The starting design is a nanobody of 113 residues, modelled against a DUF4347 domain-containing protein from Oscillatoriales.

Target sequence: MNTLTKFNKNNLFVDFNSDRSTEIAIIDPTIPECDRILNGIKTDTETYILKNQPDAIEQIAKILAKHTEIAALHIISHGSPGTLYLGKTELNNSNIENYKQQLQQWRKALTTNASIILYGCEIAAGNTGNQLLIKLHQLTGAK

Starting nanobody: DVQLQASGGGSVQAGGSLRLSCVASQNNFYFPEAGWYRQVPGSQRERVALIKGSRIYYAGSVEGRFTISRDNAKNSIYLQMNNLKPEDSAVYYCRALRYGPYWGQGTQVTVSS

This is the structural model for those sequences.
């Protein structure tokens, strides 16, 4: 472990004009066991809970608009193959294009090589799940 | 929208103690992340203490002297500051996250040598 890593681990300064967190976590409001999930999230990952209201994609866009240079976006949600459930929003292959503008706003906050990580059972499963991930990559520039 | 109200600052001699409080405007409000930050004029804000879930983190400069806590029933976050040093003089801000980031208005802490 080098000296630079030690300074990075101990650097606690936060810029008011842009948060220095490189990772954001978003928790669906219907997920139980929120404290258990929170205890598994890194200290430097800023964590938000969505309102249980339409439109979750827009809510995430508003959170991300207050940030720049995000390297990872973690989404903790319910899911099924090819479908992401966030509060009252269902995101799937048939409706993802309806969220194009909001998803492109996510892109503005993300770094060039940013990752979007989905923590729902089977969201990425099969061809349907792979297609959803491809469309999400195309619209946000992430993965 | 959520408003945070910070209080408890003041002037103390070195070695003294202060307790800061931060109250949220909404009842039954759970913050996945909450913390205290401080700022000296002309410098960036420094994170002093953080609660995430049941985990707590402190800046090395205050560890062992400061204690963060929260009371979800009172929608409040606290910072107990013991053995204060002149270097601890700053405006202290509470911050909490839920639907977005929320900041308190700040409370001045001044420690005389």
């Amino acid at each position: 472990m080098n000296t630079l890593t030690k300074f990075n681990k101990n650097n606690l300064f936060v810029d008011f004009n842009s948060d220095r967190s490189t990772e954001i976590a978003i928790i669906d409001p219907t997920i139980p066991e929120c404290d258990r999930i929170l205890n598994g999230i890194k200290t430097d990952t800023e964590t938000y809970i969505l309102k249980n209201q339409p439109d979750a994609i827009e809510q995430i866009a508003k959170i991300l608009a207050k940030h720049t240079e995000i390297a990872a976006l973690h989404i903790i949600s319910h899911g099924s193959p090819g479908t992401l459930y966030l509060g009252k929003t269902e995101l799937n292959n048939s409706n993802i294009e309806n969220y194009k503008q909001q998803l492109q706003q996510w892109r503005k906050a993300l770094t060039t090589n940013a990752s979007i990580i989905l923590y729902g059972c089977e969201i990425a499963a099969g061809n349907t799940g792979n297609q959803l991930l491809i469309k999400l990559h195309q619209l946000t520039g992430a993965k | 929208d959520v408003q945070l109200q910070a209080s408890g600052g003041g002037s103390v001699q070195a070695g003294g103690s202060l307790r800061l409080s931060c109250v949220a405007s909404q009842n039954n409000f759970y913050f996945p992340e909450a913390g205290w930050y401080r700022q000296v004029p002309g410098s960036q804000r420094e994170r002093v203490a953080l609660i995430k879930g049941s985990r707590i983190y402190y800046a090395g400069s205050v560890e062992g002297r400061f204690t963060i806590s929260r009371d979800n029933a009172k929608n409040s976050i606290y910072l107990q500051m013991n053995n204060l040093k002149p270097e601890d003089s700053a405006v202290y801000y509470c911050r909490a996250l839920r639907y977005g980031p929320y900041w308190g208005q700040g409370t001045q802490v001044t420690v005389s040598s």

Residues are numbered sequentially along each chain, not by an antibody scheme. Every structure and binding outcome here is a computer prediction, with nothing measured.

All three binding loops meet the target. CDR1 rests against the target's helix at Asp35 and Leu38, CDR2 follows it from Asn39 into the loop around Thr43, and CDR3 lies along its strand from Glu46 to Ile49, reaching Leu50 and Lys51 beyond. Each candidate carries substitutions in the nanobody and is compared with the parent, the best design so far.

## Candidate 1

Lys52→Gln/Leu97→Arg alters CDR2 and CDR3. Lys52 lies against target Ile41 and Thr43 and hydrogen-bonds to the backbone at Lys42, Thr43 and Thr45; Leu97 rests on target Glu46 and Tyr48.

The predicted effect is to reduce binding. Gln52 keeps only the bond to target Thr45, perhaps because a shorter, neutral side chain serves the backbone carbonyls less well. Arg97 retains leucine's partners, but the pose shifts and binder Arg95 loses its salt bridge to target Glu46.

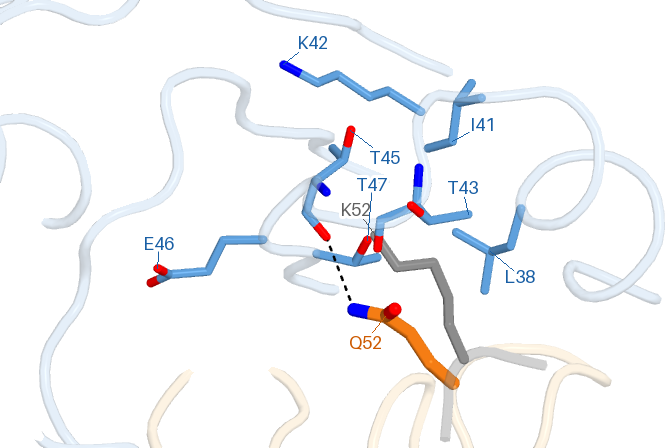
Lys52→Gln beside target Ile41, Lys42, Thr43 and Thr45, with the old side chain gray, the new one orange and target residues blue. These views use one predicted model apiece and draw its polar contacts as dashes; the text counts only contacts that most of the models share.

## Candidate 2

Tyr30→Asp/Pro32→Phe changes CDR1. Tyr30 hydrogen-bonds to target Asp35 and leans on Leu38, while Pro32 sits against target Leu38, Thr47 and Ile49.

The takeaway is that predicted binding holds steady, so the parent stays. Asp30 has no lasting contact, whereas Phe32 keeps proline's partners and adds target Cys34. The pose shifts, costing some CDR2 hydrogen bonds; extra hydrophobic packing may offset the losses.

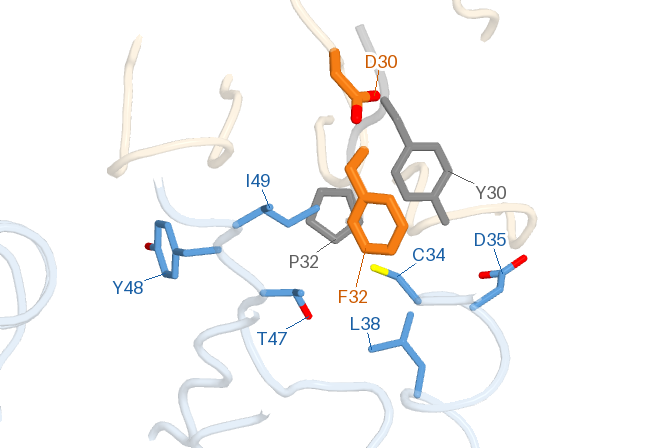
Pro32→Phe and Tyr30→Asp near target Cys34, Asp35, Leu38 and Ile49.

## Candidate 3

In Ala59→Pro/Arg95→Leu, the CDR2 alanine has no regular partner, and the CDR3 arginine forms a salt bridge with target Glu46.

With this pair, we expect far looser binding. The model finds no reliable placement for the nanobody. Leucine cannot make the salt bridge, though proline could also be straining the binder's backbone.

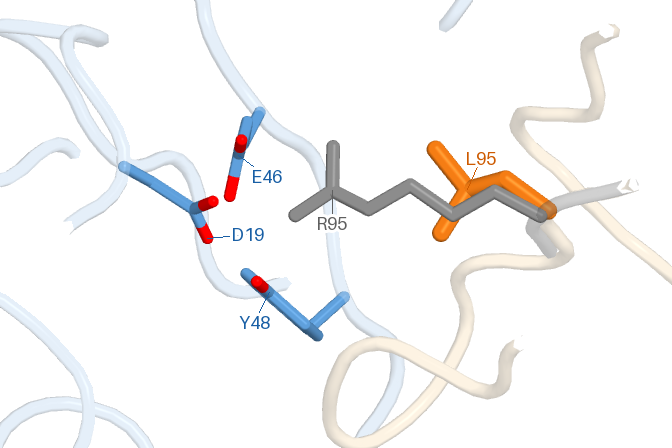
Arg95→Leu, laid onto the parent's pose, near target Asp19, Glu46 and Tyr48.

## Candidate 4

Tyr30→Trp/Ser54→Arg replaces the tyrosine touching target Asp35 and Leu38, and a CDR2 serine that hydrogen-bonds to target Asn39 through both backbone and side chain.

Make these substitutions and predicted binding drops sharply. No convincing pose emerges. Both residues grow beside the target's helix, so crowding is plausible, though either could be responsible.

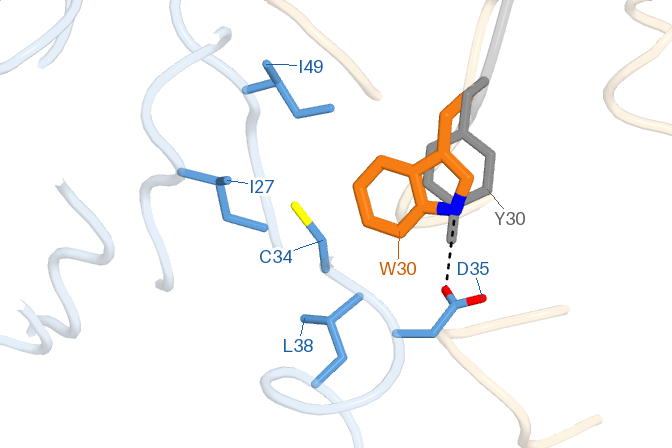
Tyr30→Trp near target Cys34, Asp35, Leu38 and Ile49.

## Candidate 5

Pro32→Arg/Arg98→Lys changes two neighbours of target Ile49. Pro32 also touches target Leu38 and Thr47; Arg98, in CDR3, lies against Ile49 and bonds to it backbone to backbone.

This variant greatly reduces modelled binding, and its placement is uncertain. Lysine is the milder change, so suspicion falls on putting a charge into the largely hydrophobic patch at position 32, but the pair cannot be separated.

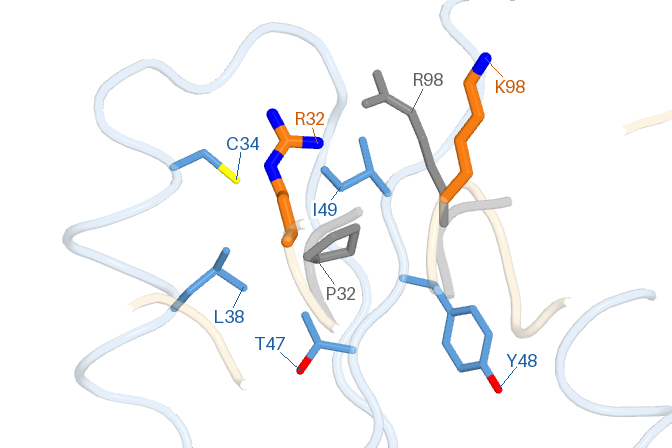
Pro32→Arg and Arg98→Lys, laid onto the parent's pose, near target Leu38, Thr47 and Ile49.

## Candidate 6

Lys52→Ser/Tyr57→Asn shortens two CDR2 side chains. Lys52 reaches the backbone of the target's loop, and Tyr57 rests on target Thr43.

Here the prediction is that binding deteriorates. There is no dependable pose to inspect, but serine is probably too short to replace lysine's hydrogen bonds, echoing their loss with glutamine.

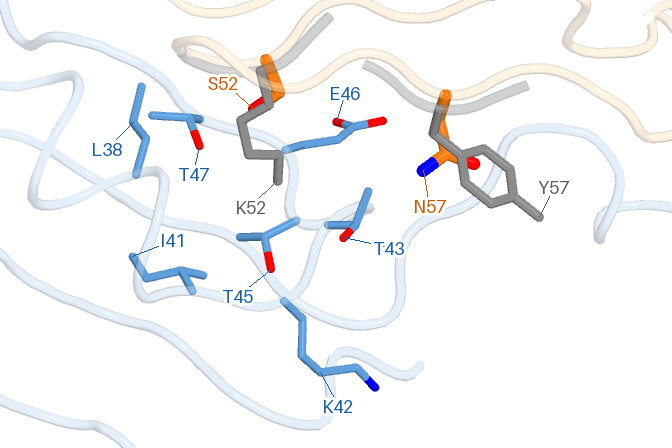
Lys52→Ser and Tyr57→Asn near target Ile41, Lys42, Thr43 and Thr45.

## Candidate 7

Leu50→Tyr/Tyr99→Asn spans two loops. The binder's Leu50, in CDR2, only grazes target Thr43, while Tyr99, in CDR3, covers the target's Leu50 and Lys51.

If we introduce both, the model gives looser binding and no settled pose. Asparagine offers little of the ring's packing surface, and the added bulk at binder position 50 may also interfere.

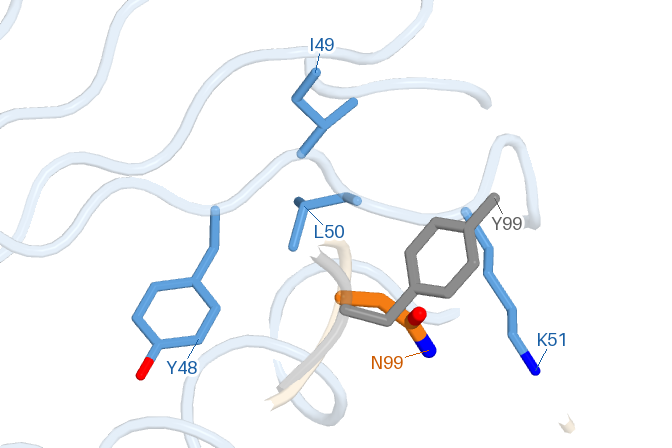
Tyr99→Asn near target Ile49, Leu50 and Lys51.

## Candidate 8

Arg98→Asn/Tyr99→Phe alters adjacent CDR3 residues, the first lying on target Ile49 and the second on target Leu50 and Lys51.

Predicted binding goes down steeply, with no trustworthy pose. Phenylalanine preserves the ring, so the cause might be the missing hydroxyl, or asparagine's poor match to the hydrophobic target Ile49.

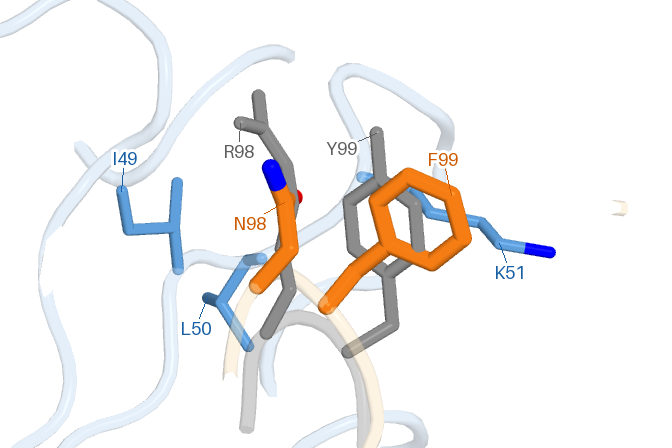
Tyr99→Phe and Arg98→Asn near target Ile49, Leu50 and Lys51.

## Candidate 9

Ser54→Thr/Arg98→Leu revisits the serine bonded to target Asn39 and the arginine paired with target Ile49.

The predicted effect is to improve binding, and this candidate becomes the parent. Thr54 and Leu98 preserve the old contacts, and binder Pro32 now also touches target Tyr48. Threonine keeps a hydroxyl while adding a methyl, and leucine is a natural partner for isoleucine. Either may account for the gain.

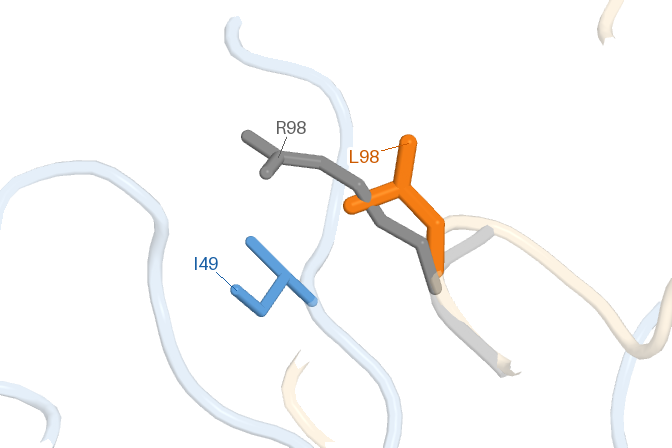
Arg98→Leu beside target Ile49.

## Candidate 10

Arg55→Thr/Pro101→Ser changes the interface's flanks. Arg55, in CDR2, lies on target Asn39 and hydrogen-bonds to Thr43 and the backbone of Asn39 and Ile41. Pro101, in CDR3, touches target Tyr48 and Lys66.

The upshot is that computed binding holds steady, and the parent stays. Thr55 hydrogen-bonds only to target Asn39, and Ser101 just brushes Tyr48. The lost contacts apparently matter less than they look.

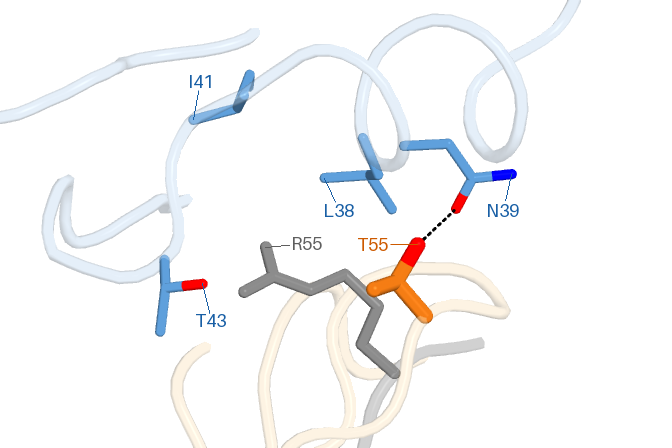
Arg55→Thr near target Asn39, Ile41 and Thr43.

## Candidate 11

Tyr99→Met/Pro101→Gly removes the CDR3 rings that meet target Leu50 and Lys51, and Tyr48 and Lys66, respectively.

With these in place, expect much looser binding. The model cannot place the nanobody with confidence. Methionine lacks tyrosine's flat face, and glycine may leave the loop too flexible.

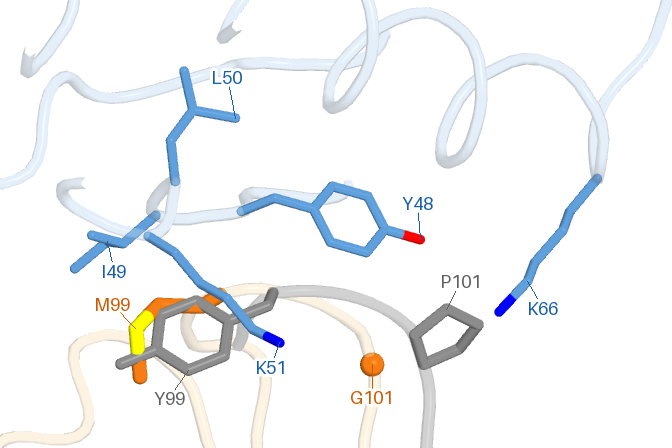
Tyr99→Met and Pro101→Gly near target Tyr48, Leu50, Lys51 and Lys66.

## Candidate 12

Arg55→Phe/Gly100→Met replaces the arginine bonded to target Asn39, Ile41 and Thr43, and a CDR3 glycine that skims target Tyr48.

Make this pair and predicted binding goes down. Phe55 rests on target Asn39 without hydrogen bonds, Met100 reaches target Lys66, and binder Lys52 loses its packing on target Ile41. Position 55 may need some polar group, or the loop may depend on glycine's flexibility.

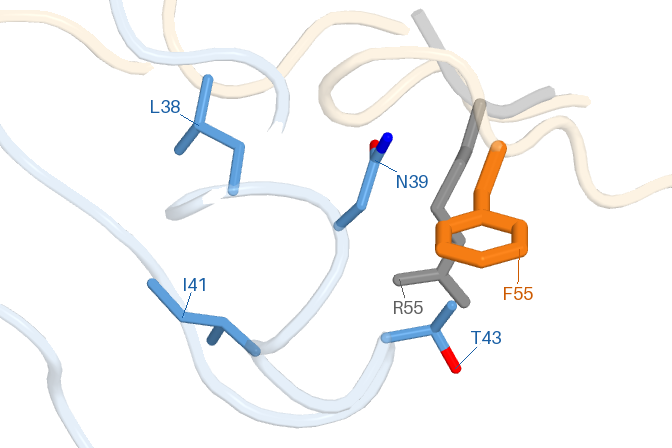
Arg55→Phe near target Asn39, Ile41 and Thr43.

## Candidate 13

Ile56→Thr/Tyr57→Asp makes CDR2 more polar. Ile56 has no persistent target contact, and Tyr57 leans on target Thr43.

This variant improves modelled binding and becomes the parent. Thr56 still has no steady partner and Asp57 still touches target Thr43, so the contacts do not explain the gain.

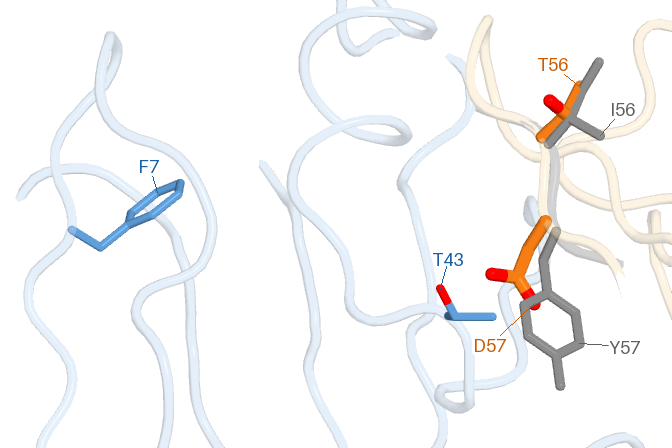
Tyr57→Asp and Ile56→Thr near target Phe7 and Thr43.

## Candidate 14

Thr54→Val/Asp57→Gln alters two recently introduced residues. Thr54 hydrogen-bonds to target Asn39 and now touches Asp35; Asp57 sits against target Thr43.

The takeaway is that predicted binding deteriorates. Val54 keeps only the backbone bond to target Asn39, and Gln57 scarcely reaches Thr43. Among other rearrangements, binder Arg47 loses a salt bridge to target Asp44. Valine has threonine's shape without its hydroxyl, making that group a likely contributor.

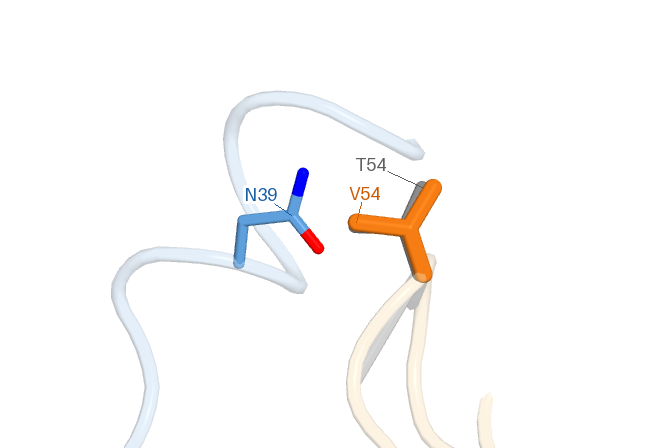
Thr54→Val beside target Asn39, with the old binder laid onto the new pose.

## Candidate 15

Arg55→Lys/Pro101→Ala changes the arginine bonded to target Thr43 and the backbone of Asn39 and Ile41, plus the proline touching target Lys66.

If we introduce both, the model gives tighter binding, and we have a new parent. Lys55 keeps the backbone bonds and lies against target Asn39, though the Thr43 bond goes. Ala101 only grazes target Tyr48, and binder Lys52 gains a hydrogen bond to target Thr47. A slimmer cation may fit this loop better, but alanine could share the credit.

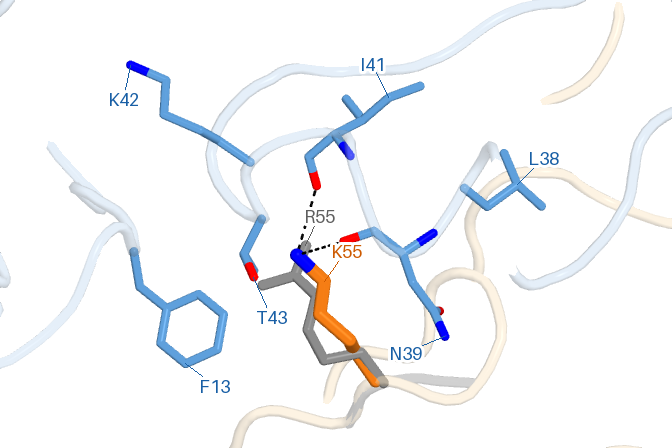
Arg55→Lys near target Asn39, Ile41 and Thr43, with the old binder laid onto the new pose.

## Candidate 16

Asn28→Gly/Glu33→Gln edits CDR1. Asn28 has no regular partner, and the binder's Glu33 hydrogen-bonds to the backbone of target Thr47.

Predicted binding stays put, as does the parent. Gly28 remains out of steady contact and Gln33 keeps the bond, which suggests that it needs no charge.

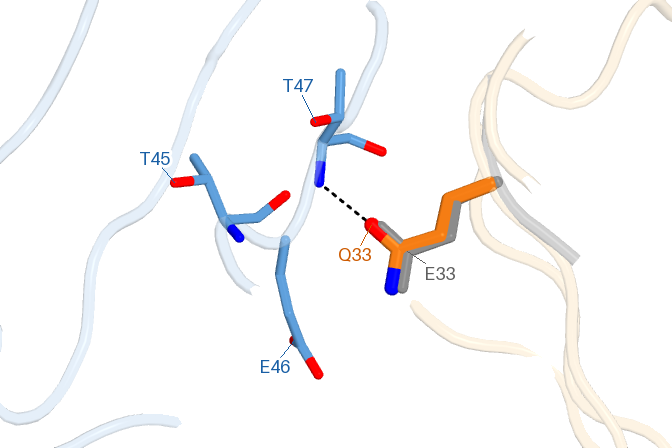
Glu33→Gln near target Thr45, Glu46 and Thr47.

## Candidate 17

Thr54→Val/Leu98→Glu replaces the threonine at target Asp35 and Asn39 and the leucine on target Ile49.

The predicted effect is to reduce binding severely. Both positions keep their backbone bonds but lose their other contacts, although binder Tyr30 now reaches target Ile49. The fall exceeds that of the earlier Val54 candidate, hinting that a carboxylate suits Ile49 poorly, though the parents and accompanying substitutions differ.

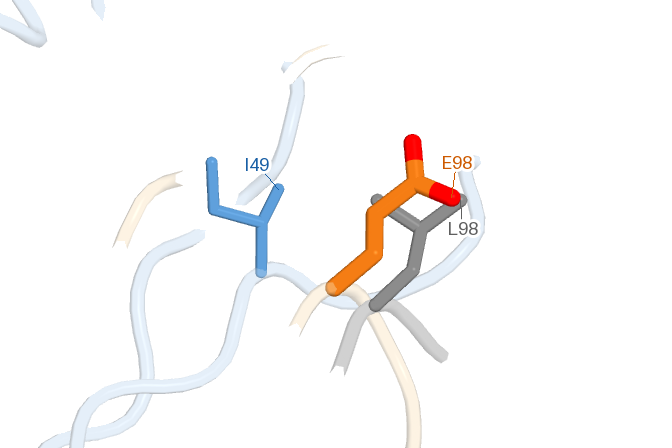
Leu98→Glu beside target Ile49.

## Candidate 18

In Tyr30→Arg/Tyr58→Asp, Tyr30 hydrogen-bonds to target Asp35 and touches the target's Glu33 and Leu38, while Tyr58, in CDR2, has no lasting contact.

Here computed binding holds steady, so the parent is retained. Arg30 forms a salt bridge with target Asp35, and Asp58 finds no stable partner. The charge pair may roughly repay the lost ring packing.

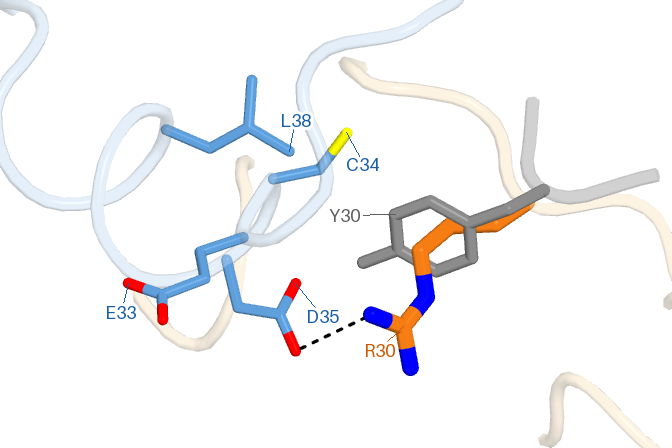
Tyr30→Arg near target Glu33, Asp35 and Leu38.

## The best design overall

Candidate 15 is the best, carrying Ser54→Thr/Arg55→Lys/Ile56→Thr/Tyr57→Asp/Arg98→Leu/Pro101→Ala. Its predicted binding is far better than the starting design's, with moderate confidence in the modelled interface.

Final nanobody: DVQLQASGGGSVQAGGSLRLSCVASQNNFYFPEAGWYRQVPGSQRERVALIKGTKTDYAGSVEGRFTISRDNAKNSIYLQMNNLKPEDSAVYYCRALLYGAYWGQGTQVTVSS

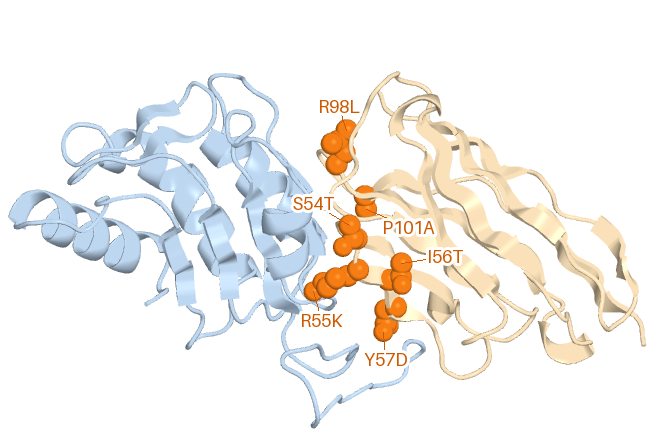
The whole final complex, with the target pale blue, the binder pale orange and side chains that differ from the start as orange spheres.

## What this target wants

Because substitutions came in pairs, each preference is an inference. Along the target's strand, the predictions favor backbone pairing with Ile49, backed by a hydrophobic side chain such as the binder's Leu98. Binder Pro32 and Leu97 add nonpolar packing, Arg95 answers target Glu46, and Tyr99 covers target Leu50 and Lys51. Every candidate that replaced Arg95 or Tyr99 lost ground.

At the target's helix and loop, they favor hydrogen-bond donors: a small hydroxyl-bearing residue at binder position 54 for target Asn39, and lysines at 52 and 55 for the target's backbone. Binder Asp57 belongs to a favored pair, for unclear reasons. Positions 30, 33 and 101 tolerate some variation.

The predictions argue against shortening the binder's Lys52, putting a charge at 32 or an acid at 98, and either enlarging position 54 greatly or removing its hydroxyl.